User: The target is an ArsR/SmtB family transcription factor from Ktedonobacter. Where does the antibody Fv sit on it?

Model: Mainly on a pair of strands and the turn between them, with nearby helices at the edge. All structures and outcomes here come from computation, not experiment.

User: These are the sequences.

Target: VPSAYVWPRLHIIFEEDMLVALVYSIQQFQEEGSAPVPPERLLKLLRAAGDMTRLQILQLLSQRPRSTREIAGILNLTEAGISKHLKLLQDAGFVCPERSSYYVLYQSQREPLAEITRGLERLF

Starting Fv: VH: QVQLQESGPGLVKPSETLSLTCTVSGGSLSNVILSWIRQPPGKGLEWIGYIIPGVETNYNPSLKSRVTISVDTAKNQFSLNLNSVTAADTAVYYCARQAILDEEDPDDSEVEDVWGQGTPVTVSS VL: DIVMTQSPLSLPVTPGEPASMSCRSSQSLLFFERHNLLDWYLQKPGQSPQLLIYLASYRASGVSDRFSGSGSGTNFTLKISRVEAEDVGVYYCMQGKGNPDTFGPGTKVDIK

Backbone model:
């Protein structure tokens, strides 16, 4: 008899030495009190954050706003490379640039982190 | 040597859209702040907004609902659209290009703050 | 909006003598405890504004060393060590810390 473990909002099936965590029927019936996170949106957020350099950038920006050059210096990477990463994070909503006179600083945004948390909790 | 030149109609009817273009010669539009500023007759200067290509665009809150600033990198130009104009929008309009400084040593930076000559715009029926 | 005020609004000057004018902001312009985001511009008659001083105290490229800026926080000063006839025009201070950028009302410098 195949064994199955059932938890609230998660249905786990073991098959052929492979653990397959399937979040399906139970999760589909869950009512959400806050705005739902569409699957395409969740994937966009995970792809943007799913990079070691971009996670390091987000960690640095969680401490305080920083310029592209400051981030590049701390991480020992080129400004052009950091700018590309910042654009990807900005397009997903993780960071927002702000100009003060001659300086352009990036700030972290908290809402995408909450969206990821809600979206992942619904899957598992 | 970087030069900026405004162009566009000098007379605009009330309720219509004011459209101006700034052509940049002798310099890049990359990694710079591209701004529009205006000066009503006999009055001081008012910042309209800016674009940093590929990074952000921001506007004076008093004008934000009516203003769009855009860039055309192929033509080395940036533009201002101001909707629903009134007589209060009569002014000389300037474009400007400013460097972005790094944080380490502002003394090493040669700041090139270049303005166009300005183009007068009258809003009148 | 950060309100900028300037005094005097009119400053008659004599060539060869020093001149001084001030600018005040309604909020501190100090950025990260390092730089004051305050610029000085000169608009000569019939011309567009030209940058004289940036970050309160640094002279822009090509600007005579007769011009100097000082101050911090909310109170700033522009000095001309020896006024020349070509210094006539309106001097504006501008803050870049808040949105929108805002200019002072200007100090009009004219020959006595």
């Amino acid at each position: 008899v195949p064994s199955a473990y059932v938890w609230p909002r998660l249905h786990i099936i073991f098959e052929e030495d492979m653990l397959v965590a399937l979040v399906y029927s139970i999760q589909q019936f869950q009512e959400e009190g806050s705005a739902p996170v569409p699957p395409e949106r969740l994937l966009k957020l995970l792809r943007a954050a799913g990079d070691m350099t971009r996670l390091q950038i987000l960690q640095l920006l969680s401490q305080r706003p920083r310029s592209t050059r400051e981030i590049a210096g701390i991480l020992n990477l080129t400004e052009a490379g950091i700018s590309k990463h910042l654009k990807l994070l900005q397009d997903a909503g993780f960071v927002c640039p702000e100009r003060s006179s001659y300086y352009v600083l990036y700030q972290s945004q908290r809402e995408p982190l909450a969206e990821i948390t809600r979206g992942l909790e619904r899957l598992f | 040597q970087v030069q900026l030149q405004e162009s566009g109609p000098g007379l605009v009817k009330p309720s219509e859209t004011l459209s101006l273009t700034c052509t940049v010669s002798g310099g890049s539009l990359s990694n710079v702040i591209l701004s529009w500023i205006r000066q009503p007759p006999g009055k001081g200067l008012e910042w309209i907004g800016y674009i940093i290509p590929g990074v952000e665009t921001n506007y004076n809150p008093s004008l934000k609902s009516r203003v769009t600033i855009s860039v055309d990198t192929a033509k080395n130009q940036f533009s201002l659209n101001l909707n629903s104009v009134t007589a209060a929008d009569t002014a000389v309009y300037y474009c400007a290009r400013q460097a972005i400084l790094d944080e380490e040593d502002p003394d090493d930076s040669e700041v090139e703050d270049v303005w166009g000559q300005g183009t007068p715009v009258t809003v009148s029926s | 909006d950060i309100v900028m005020t300037q005094s005097p609004l009119s400053l008659p000057v004599t060539p060869g003598e020093p001149a001084s004018m001030s600018c005040r902001s309604s909020q501190s312009l100090l950025f990260f405890e390092r730089h004051n985001l305050l610029d000085w511009y000169l608009q000569k008659p019939g011309q567009s504004p030209q940058l004289l001083i940036y970050l309160a105290s640094y002279r822009a490229s090509g600007v005579s060393d007769r011009f100097s800026g000082s101050g911090s926080g909310t109170n700033f000063t522009l000095k001309i060590s020896r006024v020349e006839a070509e210094d006539v025009g309106v001097y504006y201070c501008m803050q870049g810390k808040g949105n929108p950028d805002t200019f002072g009302p200007g100090t009009k410098v004219d020959i006595k």

HC is the heavy chain (VH) and LC the light (VL), each numbered sequentially. Residues without a chain label are the target's. What is the expected affinity change for HC E56M?

Model: An increase. In CDR-H2, HC Glu56 lies against Pro97 and hydrogen-bonds to the Arg99 backbone. Methionine gives up that bond but stretches along Pro97, Glu98 and Arg99, so a flexible nonpolar chain probably suits this strand better. The mutant becomes the parent sequence.

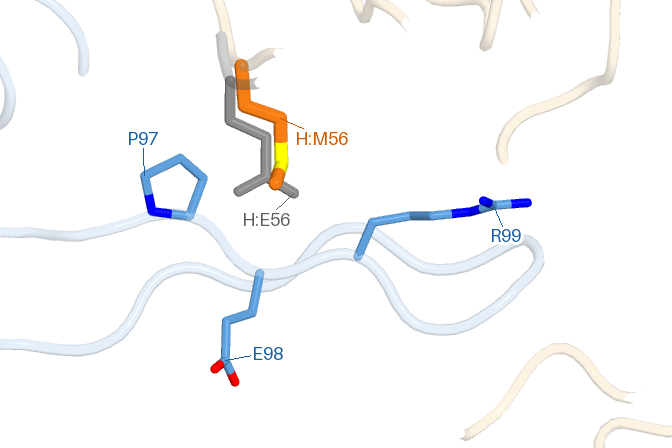
HC E56M beside Pro97, Glu98 and Arg99, with the old side chain gray, the new one orange and target residues blue. The close-ups each come from a single predicted structure, whose polar contacts are dashed; the text goes by what most predictions agree on, which may be fewer bonds.

User: HC V55Y with LC F32Y: keep or toss?

Model: Toss; predicted binding is far worse. HC Val55 rests on Pro97 and bonds through its backbone to Gln90, while LC Phe32 leans on Leu105. Tyrosine may be too bulky or polar for either spot, but the mutant has no reliable placement to inspect.

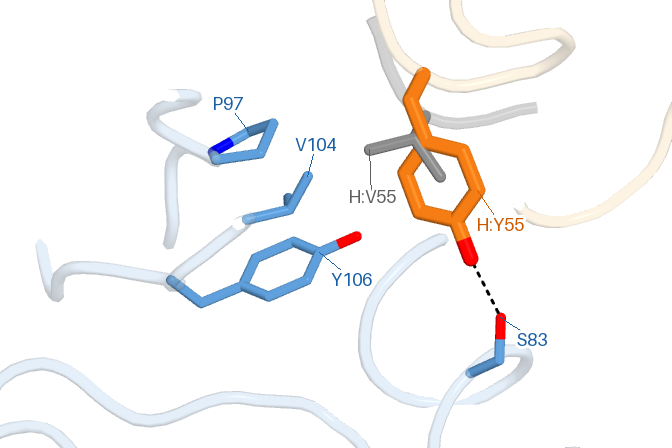
HC V55Y with Ser83, Pro97, Val104 and Tyr106.

User: Do HC I33Y and LC Y54W loosen the hold on the target?

Model: Yes, the modelled hold is much weaker. HC Tyr33 keeps isoleucine's contact with Arg99 and adds a hydrogen bond, and the framework residue LC 54 still meets Tyr102. However, LC Leu55 loses Tyr103. The larger side chains may disturb the fit, though neither is tested alone.

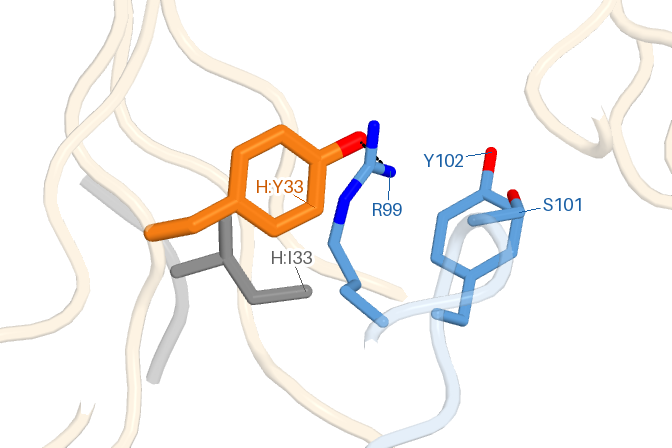
HC I33Y with Arg99, Ser101 and Tyr102.

User: Do HC I33G, HC I100V, LC F31I and LC L55F compromise recognition?

Model: Yes, severely in the prediction, which finds no dependable binding mode. In the parent sequence, HC Ile33 covers Arg99, HC Ile100 covers Val104, LC Phe31 spans Ser100, Tyr103 and Leu105, and LC Leu55 meets Tyr102 and Tyr103. Shrinking the first three and enlarging the last plausibly spoils the packing.

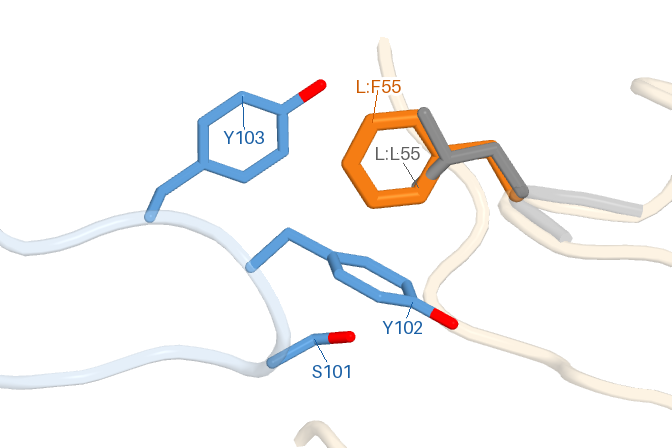
LC L55F laid onto the parent sequence's pose, with Ser101, Tyr102 and Tyr103.

User: What affinity change is expected from HC I52M, HC V55Y, LC D39E and LC Y54Q?

Model: A large decrease, with the pose again uncertain. The swaps alter HC Ile52 against Arg99, HC Val55 against Pro97, and both LC Asp39's hydrogen bond and LC Tyr54's packing with Tyr102. HC V55Y recurs in a poor mutant, which makes it suspect without isolating it.

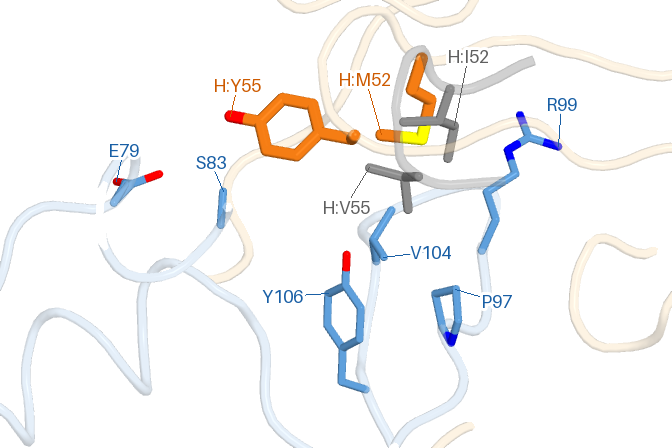
HC V55Y and HC I52M with nearby residues including Pro97, Arg99, Val104 and Tyr106.

User: Keep or toss HC L101I?

Model: Toss; computed binding worsens. Either residue at this CDR-H3 position makes a backbone-to-backbone hydrogen bond with Tyr102 and nestles against Tyr102 and Tyr103. The contacts don't explain the drop, though leucine's shape may fit the rings better.

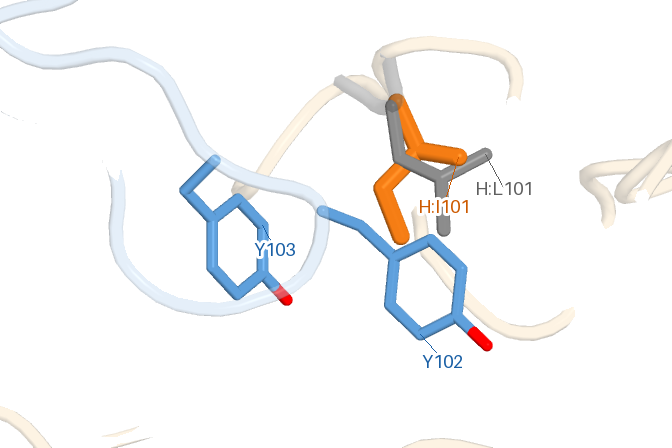
HC L101I with Tyr102 and Tyr103.

User: Is the hold reduced by HC I52E, HC M56Q, HC A99M and LC Y54V?

Model: Yes, the predicted hold falls sharply, and no trustworthy pose emerges. Polar side chains replace the nonpolar ones along Pro97 to Arg99. By Tyr102, LC 54 loses its ring, and HC Ala99, which only grazes that residue, grows much longer. Any of these could be responsible.

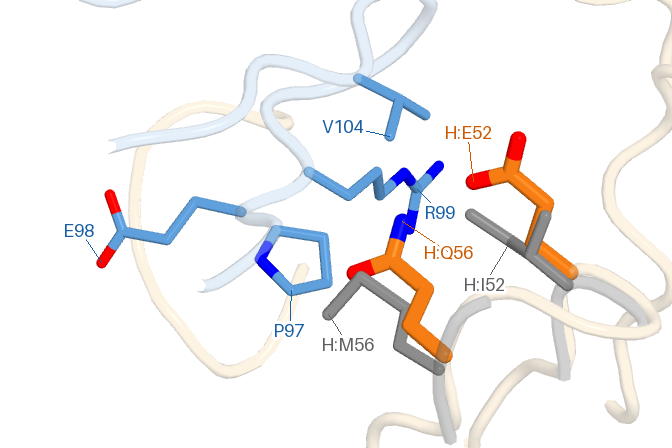
HC M56Q and HC I52E laid onto the parent sequence's pose, with Pro97, Glu98, Arg99 and Val104.

User: Does recognition suffer with HC L29I plus HC L101I?

Model: Yes, modelled recognition declines. HC 29, in CDR-H1, has no consistent target contact before or after, and HC Ile101 retains leucine's contacts. Since HC L101I is unfavorable alone, it is the likelier cause.

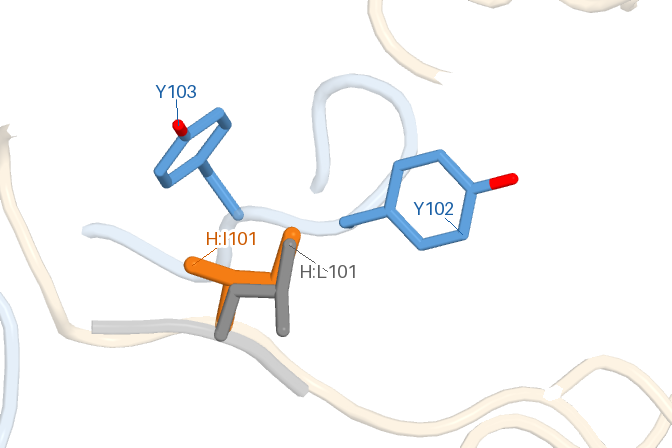
HC L101I with Tyr102 and Tyr103.

User: What is the expected affinity change for HC Y50F, D102E, P106E and V111E?

Model: An increase. HC Phe50 stays against Arg99. HC Glu102 keeps aspartate's packing on Arg69 and also hydrogen-bonds to Ser67. HC Glu106 packs against Tyr103 and bonds to it, where proline only brushed it, and HC Asp105 gains a salt bridge with Arg69.

These polar gains seem to outweigh the losses: HC 111 gives up its faint touch on Tyr102, and HC Leu101 and LC His35 stop packing on Tyr103. The swaps share the credit and all enter the parent sequence.

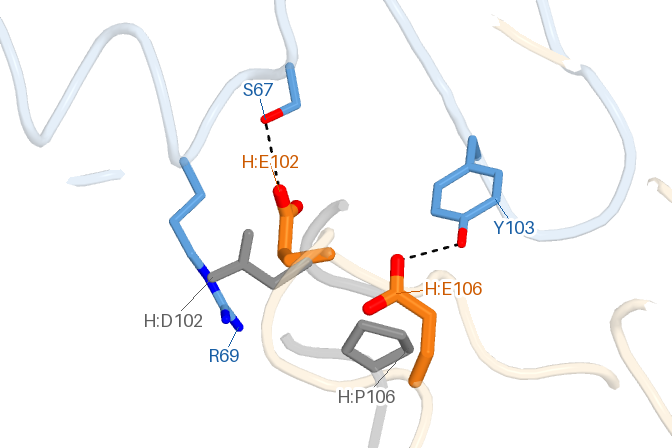
HC D102E and HC P106E with Ser67, Arg69 and Tyr103.

User: HC I100Y: keep or toss, binding-wise?

Model: Toss; binding is predicted to be far worse. Isoleucine sits on Val104, and tyrosine reaches Tyr102 as well. But HC Glu106 loses Tyr103, and although HC Glu102 gains a bond to the Arg69 backbone, it nears Glu79 while HC Glu103 nears Glu70. The ring apparently shifts CDR-H3, bringing like charges together.

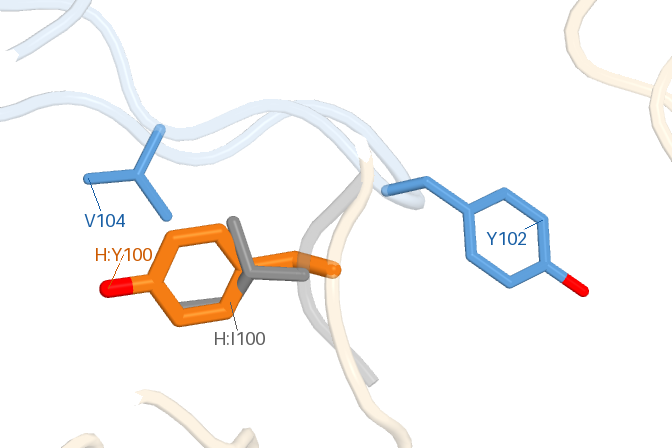
HC I100Y with Tyr102 and Val104.

User: Do HC A99S and HC E111L weaken the hold?

Model: No, the computed hold becomes firmer. HC 99 still just grazes Tyr102, but HC Leu111 packs against it, where glutamate had no lasting contact. HC Asp113 gains a hydrogen bond to Tyr102 and HC Leu101 regains Tyr103, while LC Leu55 leaves Tyr102. Nonpolar cover for that ring is a plausible benefit, though the swaps aren't separated. Both join the parent sequence.

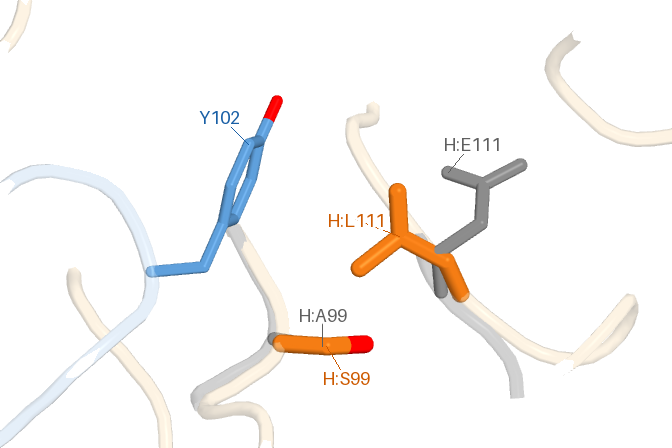
HC E111L and HC A99S with Tyr102.

User: Does HC L101W compromise recognition?

Model: Yes, predicted recognition is far poorer. Tryptophan preserves leucine's backbone bond and its contacts with Tyr102 and Tyr103, but HC Glu106 comes off Tyr103 and HC Ile52 off Arg99. Its bulk probably displaces other parts of the interface.

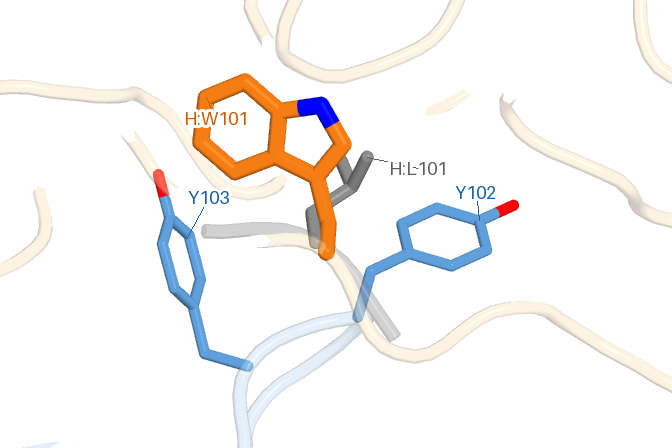
HC L101W with Tyr102 and Tyr103.

User: How is affinity expected to change with HC F50Y, HC D107E, LC F32Q and LC L37D?

Model: It decreases. HC 50 remains on Arg99, and HC 107 still has no stable contact. LC Gln32 abandons phenylalanine's contact with Leu105, and LC Asp37 bonds to Ser100 but loses leucine's contact with Tyr103. LC Phe31 also leaves Tyr103, and HC Gln98 loses its bond to Arg99. New polar contacts apparently fail to replace the nonpolar packing.

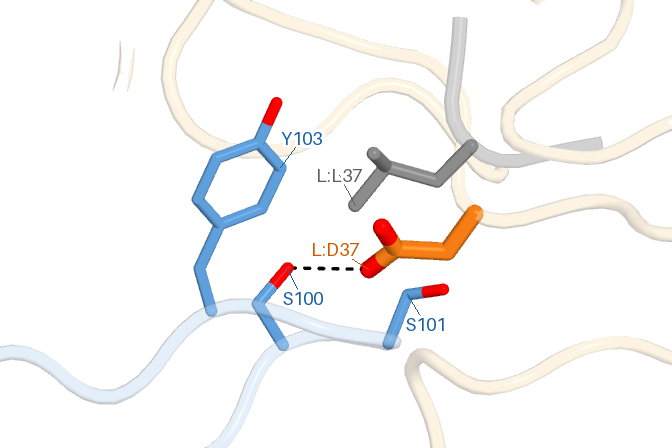
LC L37D with Ser100, Ser101 and Tyr103.

User: Keep or toss HC S99T, HC L101T, HC L111F and LC H35F?

Model: Toss; modelled binding drops steeply. The HC replacements keep their predecessors' contacts around Tyr102, and LC Phe35 presses on Tyr103, which histidine only skimmed. Yet HC Glu106 loses its bond and packing with Tyr103. That may contribute, but no single swap can be blamed.

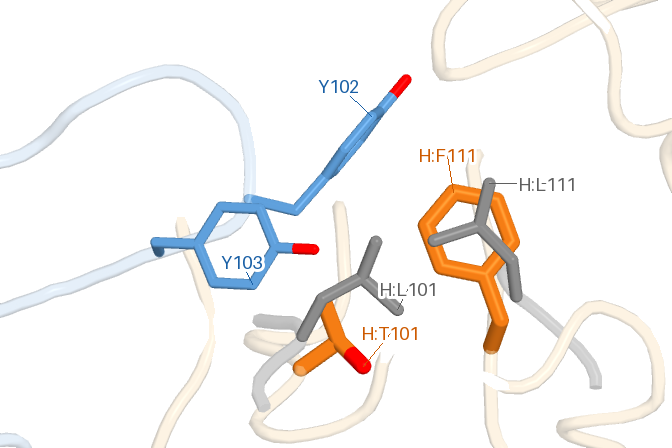
HC L101T and HC L111F with Tyr102 and Tyr103.

User: Which design is best overall?

Model: The one carrying HC Y50F, E56M, A99S, D102E, P106E and V111L relative to the start. It is predicted to bind far better than the starting Fv, with a confidently modelled interface.

Final Fv: VH: QVQLQESGPGLVKPSETLSLTCTVSGGSLSNVILSWIRQPPGKGLEWIGFIIPGVMTNYNPSLKSRVTISVDTAKNQFSLNLNSVTAADTAVYYCARQSILEEEDEDDSELEDVWGQGTPVTVSS VL: DIVMTQSPLSLPVTPGEPASMSCRSSQSLLFFERHNLLDWYLQKPGQSPQLLIYLASYRASGVSDRFSGSGSGTNFTLKISRVEAEDVGVYYCMQGKGNPDTFGPGTKVDIK

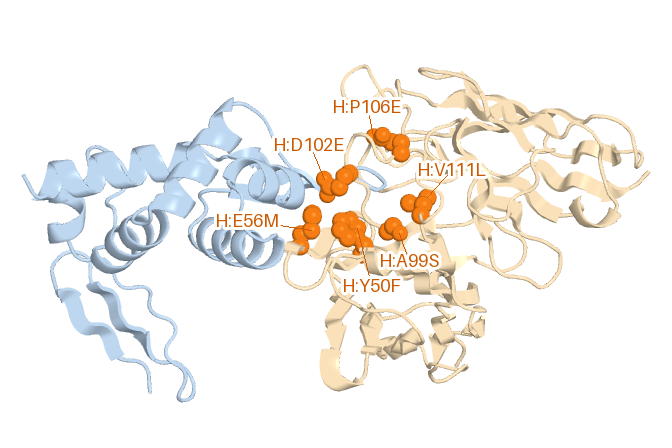
The whole final complex, with the target pale blue, the binder pale orange and side chains that differ from the start as orange spheres.

User: What does this target want from a binder?

Model: The predictions favor close nonpolar cover of its strands and turn. That means methionine at HC 56 along Pro97 and Glu98, and HC Ile33, Phe50 and Ile52 around Arg99, which forms a salt bridge with LC Asp101. HC Ile100 covers Val104, and LC Phe32 covers Leu105. Tyr102 and Tyr103 take leucines at HC 101, HC 111 and LC 37, plus rings at LC 31 and LC 54.

Backbone bonds from HC Leu101 to Tyr102 and LC Gly96 to Ser101 anchor the turn. Acidic side chains at HC 102, 105 and 106 suit Ser67, Arg69 and Tyr103.

The predictions disfavor large rings at HC 100 or 101, and even isoleucine at HC 101. More tentatively, they argue against making the packing residues polar, bringing acids near Glu70 or Glu79, and pulling HC Glu106 off Tyr103.